The target is RayT, a REP element-mobilizing transposase from Dyadobacter, possibly represented here by a single domain: MANTYTQLYIHIVFSVKGRESLISKAWKNDLYAYIGGIILNHRSKPLAINGMPDHIHILVGYSPSTPLPTLVEEIKTSSNKWIKEHFNVVNFNWQKGYGAFSYSRSSLDKLIRYIANQEKHHRKKTFREEYLQMLRDFEVEYKNEYLFDFQEIFAWS

The starting design is a helical minibinder of 72 residues: DDDDYLFGKLGFEAFEFTKVSGAKNAEELVEKFIAYVRERDSSERTERILRRVVEIFRDDDIVELFEELYFR

The site spans helices and strands of the target. From binder helix 1, Tyr5 meets target Asp30 and Trp82, while Phe12 and Phe15 cover a largely nonpolar patch that includes target Ala33, Leu40, Pro46, Leu47 and Ile49. Binder helix 3 also touches target Leu40, and helix 4 lies against target Tyr9, Lys45, Leu47, Arg105 and Leu108.

All structures and binding effects described here are computed, and none is measured. Each trial makes one mutation in the reference, meaning the best design so far, which at first is the starting design.

Trial 1 changes glutamate 39 to lysine in binder helix 2, where the glutamate has no lasting contact with the target. In the prediction, this mutation seems strongly unfavorable to binding. No reliable bound arrangement emerges, and the mutation is dropped. Contacts do not explain the result, although reversing a charge might disturb the binder's own fold.

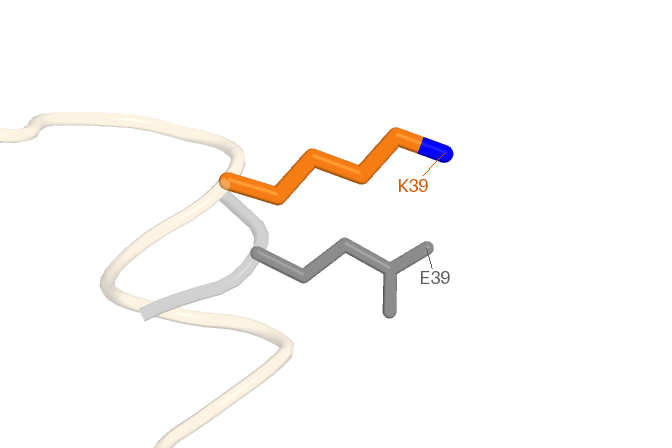
Glutamate 39 to lysine, with the old side chain gray and the new one orange; target residues, blue in close-ups, are too distant to appear here. Throughout, dashed lines are the polar contacts of just the one model drawn; the text counts only contacts that most of the models share.

Trial 2 changes glutamate 68 to valine in helix 4. The glutamate rests against target Arg105 and forms a salt bridge with it. The predicted effect on the binder's hold is a loosening, so Glu68 stays. The variant cannot be placed with confidence. Valine is short, uncharged and a poor helix former, and this reference may miss either the charge pair or the helical support.

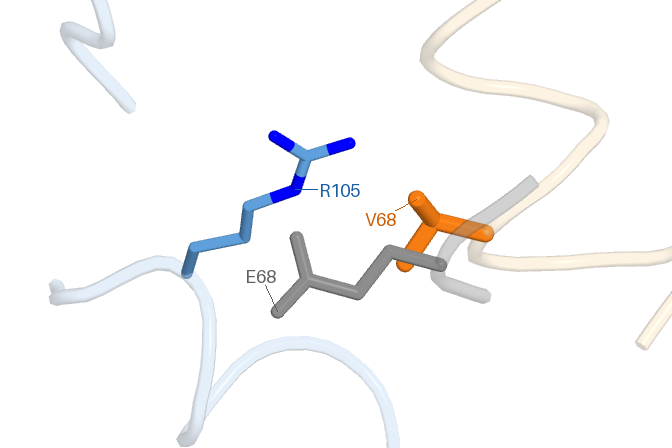
Glutamate 68 to valine, beside target Arg105.

Trial 3 changes isoleucine 62 to phenylalanine, at a helix 4 position that leans on target Lys45. Should the binder carry this mutation, its affinity is expected to fall sharply, and the reference is unchanged. The modelled complex is too uncertain to supply new contacts. One possibility is that the interface, as this design arranges it, accommodates the ring poorly.

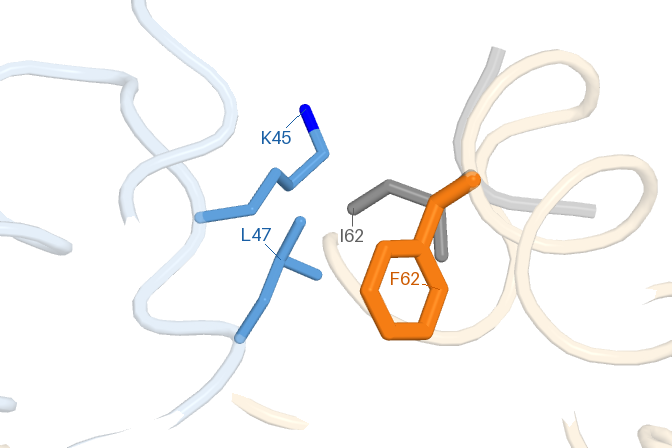
Isoleucine 62 to phenylalanine, with target Lys45 and Leu47.

Trial 4 changes leucine 65 to glutamate in helix 4, where the leucine nestles among target Tyr9, Leu47 and Arg105. Placed in the reference, glutamate is computed to be highly unfavorable to binding. It yields no dependable pose, and Leu65 is retained. Burying a carboxylate in these mostly nonpolar surroundings probably costs more than the nearby arginine can repay.

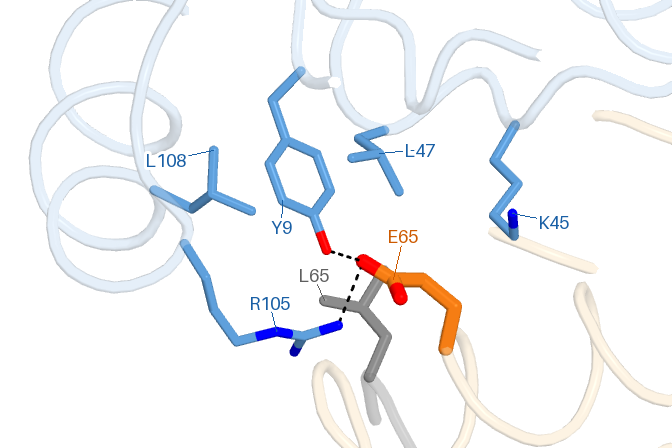
Leucine 65 to glutamate, among target Tyr9, Lys45, Leu47, Arg105 and Leu108.

Trial 5 changes phenylalanine 15 to histidine in helix 1. The phenyl ring contacts target Leu40, Lys45, Pro46 and Leu47. The modelled hold on the target becomes far looser, and Phe15 stays. Where the variant would sit is uncertain. Histidine is also aromatic, but being smaller and more polar, it likely makes a poor cover for this hydrophobic patch.

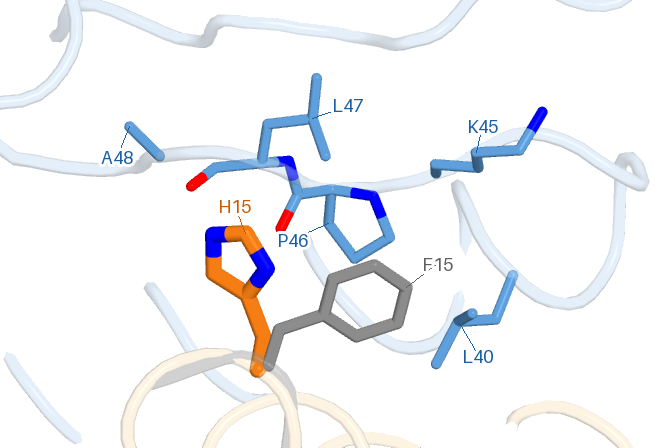
Phenylalanine 15 to histidine, with the variant laid onto the earlier pose near target Leu40, Lys45, Pro46 and Leu47.

Trial 6 changes glycine 11 to tyrosine in helix 1, where the glycine only grazes target Leu40. With tyrosine here, predicted affinity rises greatly, and the variant becomes the reference. Tyr11 lies against target Leu40 and Pro46 and forms a hydrogen bond to the Pro46 backbone. The ring plausibly fills vacant space while its hydroxyl fixes its position, and replacing glycine may also steady the helix.

The surrounding interface adjusts too. Binder Asp4 gains contact with target Tyr34 and a hydrogen bond to Asn41, and binder Tyr5 settles against target Asp30. Meanwhile, binder Phe15 leaves target Lys45 and Pro46, and binder Lys19 loses its hydrogen bond to the backbone of target Leu47.

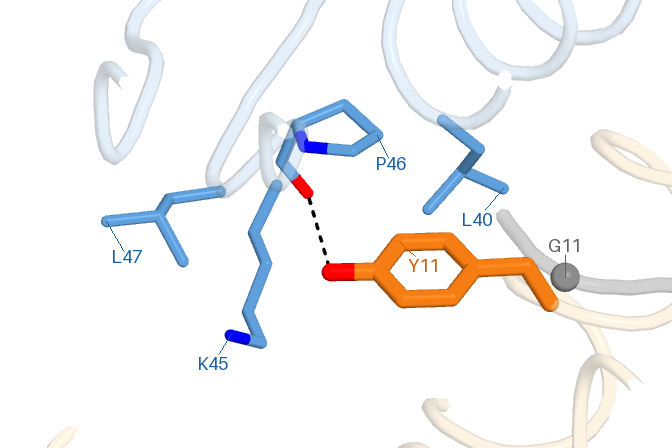
Glycine 11 to tyrosine, with target Leu40, Lys45, Pro46 and Leu47.

Trial 7 changes glutamate 64 to arginine in helix 4. In the new reference, this glutamate has no persistent partner on the target. The mutation appears inconsequential for computed binding and is not carried forward. Arginine finds no steady partner either, which suggests that the side chain faces solvent, where either charge is acceptable.

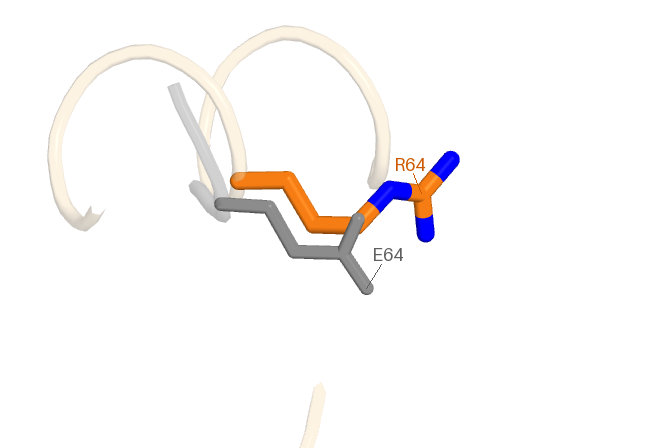
Glutamate 64 to arginine, with no target residue near enough to draw.

Trial 8 changes isoleucine 56 to aspartate in helix 3, where the isoleucine now rests on target Lys45. The predicted hold is looser, so Ile56 remains. Aspartate does form a salt bridge with that lysine, but binder Tyr11 loses its hydrogen bond to target Pro46, and binder Tyr5 and Leu69 part from target Tyr34 and Ile112, respectively. The charge pair apparently fails to make up for the lost nonpolar contact and these wider changes.

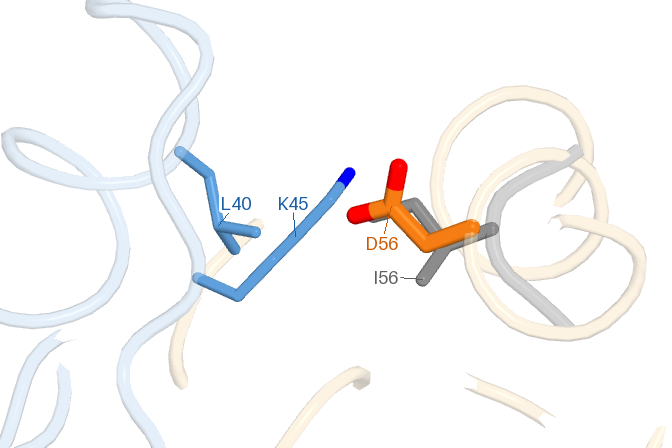
Isoleucine 56 to aspartate, beside target Leu40 and Lys45.

Trial 9 changes lysine 9 to alanine in helix 1, where the lysine just brushes target Ala33. Should the binder carry alanine, its affinity is expected to hold steady. The light touch on Ala33 persists, although binder Tyr5 loses contact with target Tyr34. The long lysine side chain probably adds little to the interface, but removing it brings no gain, and the reference stands.

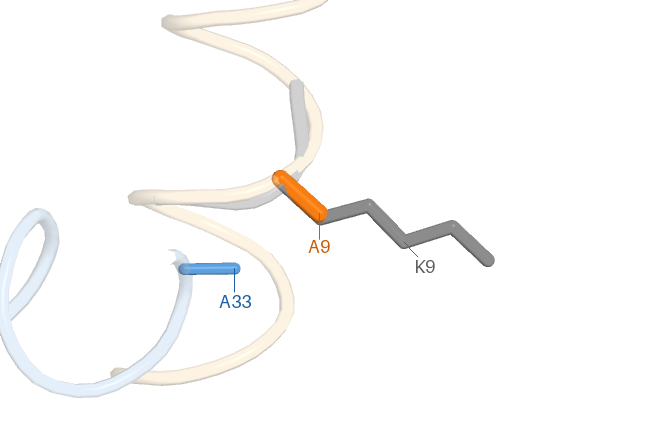
Lysine 9 to alanine, next to target Ala33.

Trial 10 changes aspartate 1 to leucine in the loop that begins the binder. The aspartate's backbone forms a hydrogen bond with target Tyr34. Leucine seems to make no real difference to modelled binding and is not adopted. It has no stable target contact, while binder Asp4 gains one with target Gly37. Chain ends are often mobile, so the lost bond may be worth little.

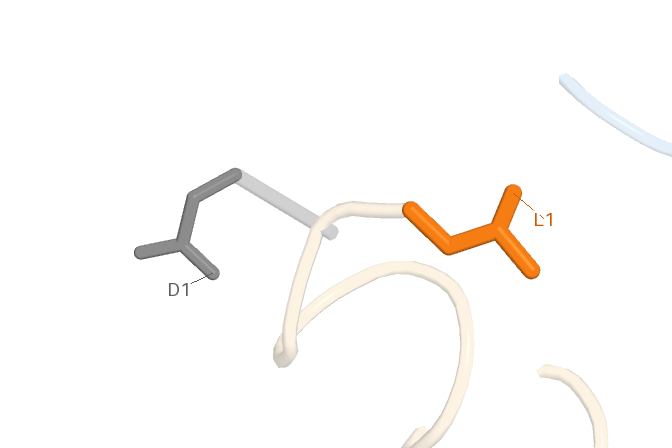
Aspartate 1 to leucine, with the old binder laid onto the new pose and no target residue close enough to show.

Trial 11 changes glutamate 68 to tyrosine in helix 4. In this reference, the glutamate only skims target Arg105. The computed hold is neither tighter nor looser, and Glu68 is kept. Tyrosine lies along Arg105 and hydrogen bonds to its backbone, but binder Leu65 loses contact with that arginine, as does binder Tyr5 with target Tyr34. Gains and losses may cancel. Since valine is tested in a different reference, the two replacements cannot be compared directly.

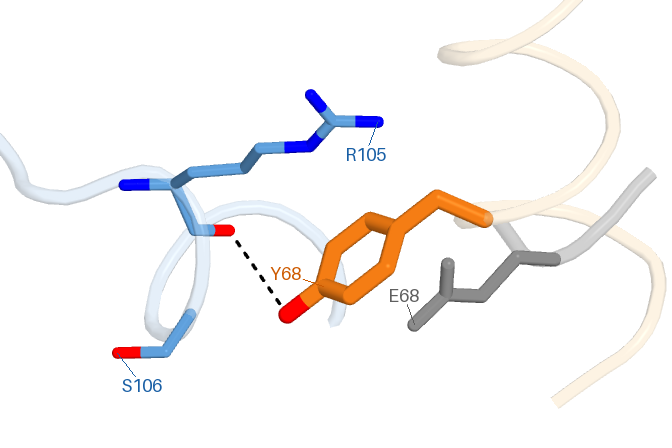
Glutamate 68 to tyrosine, with target Arg105 and Ser106.

Trial 12 changes tyrosine 11 to serine in helix 1. The tyrosine covers target Leu40 and Pro46 and bonds to the Pro46 backbone. If the binder carries serine, its predicted affinity drops steeply, so Tyr11 stays. No trustworthy pose is found. Serine keeps a hydroxyl, but presumably lacks both the reach to use it here and the surface to cover the patch.

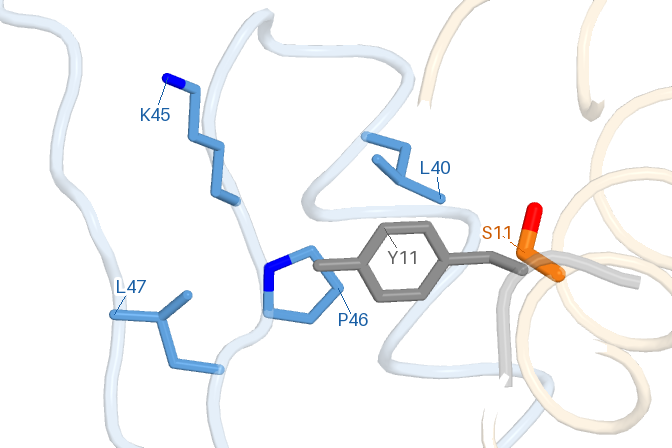
Tyrosine 11 to serine, with target Leu40, Lys45, Pro46 and Leu47.

Trial 13 changes glycine 8 to lysine in helix 1, where the glycine lightly touches target Ala33, Gly36, Gly37 and Leu40. This mutation is predicted to be very unfavorable to binding and is discarded. The binder adopts a different pose, with Lys8 making only glancing contact with target Glu74 and Ser78. Glycine likely lets the binder and target helices approach closely, leaving no room for a long, charged side chain.

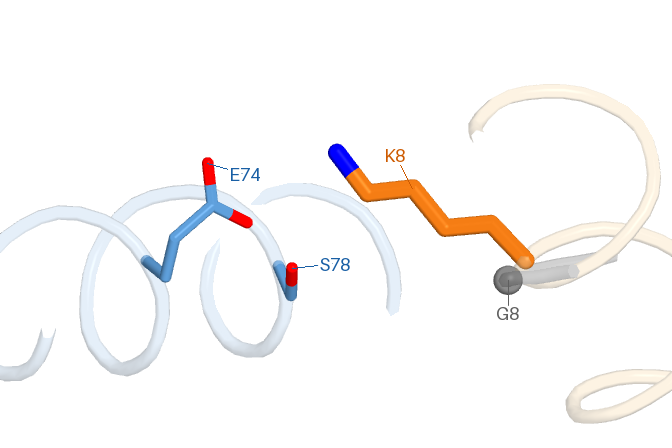
Glycine 8 to lysine, with the old binder laid onto the new pose near target Glu74 and Ser78.

Trial 14 changes tyrosine 11 to asparagine, again replacing the ring that meets target Leu40 and Pro46. The expected effect is a much looser hold, and the reference keeps its tyrosine. Asparagine still touches Leu40 but makes neither interaction with Pro46. Elsewhere, binder Ile56 reaches target Leu40, binder Asp59 forms a salt bridge with target Lys45, and binder Leu65 takes over from Leu69 on target Leu108. Taken together, glycine, serine and asparagine suggest that position 11 needs enough size to reach Pro46.

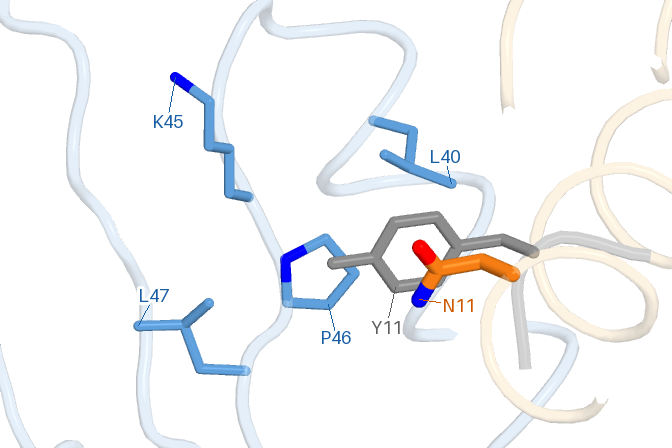
Tyrosine 11 to asparagine, with target Leu40, Lys45, Pro46 and Leu47.

Trial 15 changes aspartate 2 to glutamate in the opening loop, where the aspartate makes faint contact with target His86. Should the binder carry glutamate, its computed affinity stays about level, so the mutation is left out. The longer side chain reaches target Trp82 and hydrogen bonds to His86, while binder Arg72 comes close to target Arg113. Repulsion between the arginines may offset the gain, or the new contacts may simply be weak.

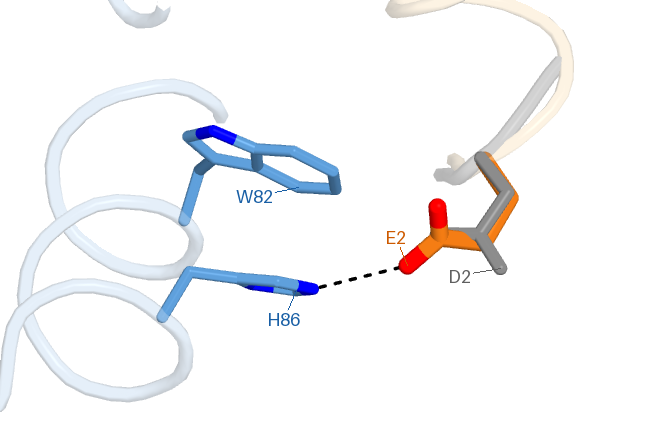
Aspartate 2 to glutamate, beside target Trp82 and His86.

Trial 16 changes isoleucine 62 to phenylalanine in helix 4, where the isoleucine still leans on target Lys45. Placed in the present reference, this mutation is predicted to be strongly favorable to binding, and the variant becomes the reference. Phe62 keeps the Lys45 contact, and binder Leu65 gains contacts with target Tyr9 and Leu47. The ring may lie along the lysine's hydrocarbon chain and seat helix 4 better.

The same mutation is strongly unfavorable in the prediction for trial 3, and the two backgrounds differ only at position 11. Its computed benefit therefore depends on Tyr11, perhaps because the tyrosine settles the binder in a position that suits the larger ring.

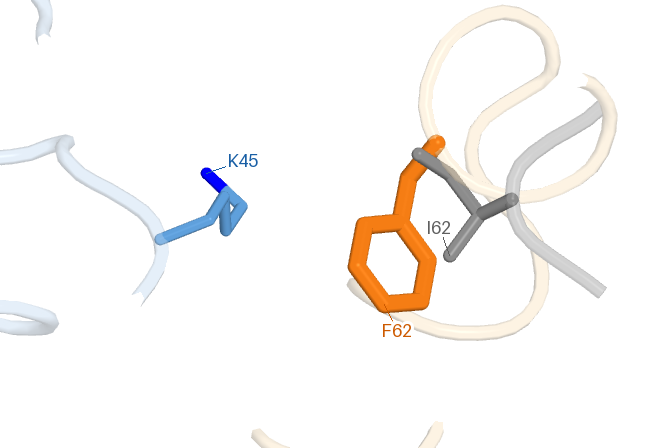
Isoleucine 62 to phenylalanine, beside target Lys45.

The best design overall combines glycine 11 to tyrosine with isoleucine 62 to phenylalanine. Its interface is modelled with confidence, and it is predicted to bind far better than the starting design.

Its sequence is: DDDDYLFGKLYFEAFEFTKVSGAKNAEELVEKFIAYVRERDSSERTERILRRVVEIFRDDDFVELFEELYFR

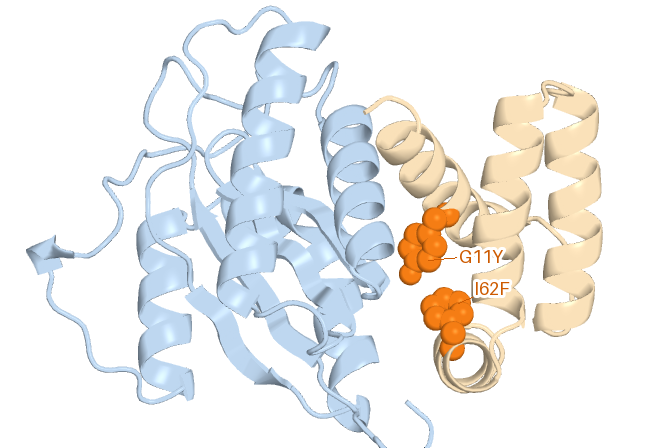
The whole final complex, with the target pale blue, the binder pale orange and the side chains that differ from the start as orange spheres.

The predictions favor a binder that covers the target's nonpolar patch at Leu40 and Pro46 from helix 1. Position 11 does best with tyrosine, which offers both a ring and a hydrogen bond to the target backbone, while position 8 probably needs to stay very small. Binder Tyr5, Phe7 and Phe12 extend the aromatic surface, and binder Asp4 and Arg52 hydrogen bond to target Asn41, though no trial tests these residues. Phenylalanine is preferred to histidine at position 15, at least in the starting design.

Around target Lys45, the predictions favor hydrophobic side chains: isoleucine at binder position 56 and, once Tyr11 is present, phenylalanine at 62. Binder position 65 should remain nonpolar against target Tyr9, Leu47, Arg105 and Leu108, while position 68 can meet target Arg105 with glutamate or, in the Tyr11 background, tyrosine. The mutations tried at positions 1, 2, 9 and 64 matter little. The choices to avoid are small polar residues at 11, lysine at 8, acidic residues at 56 or 65 and, judging from the starting design, valine at 68 and lysine at 39.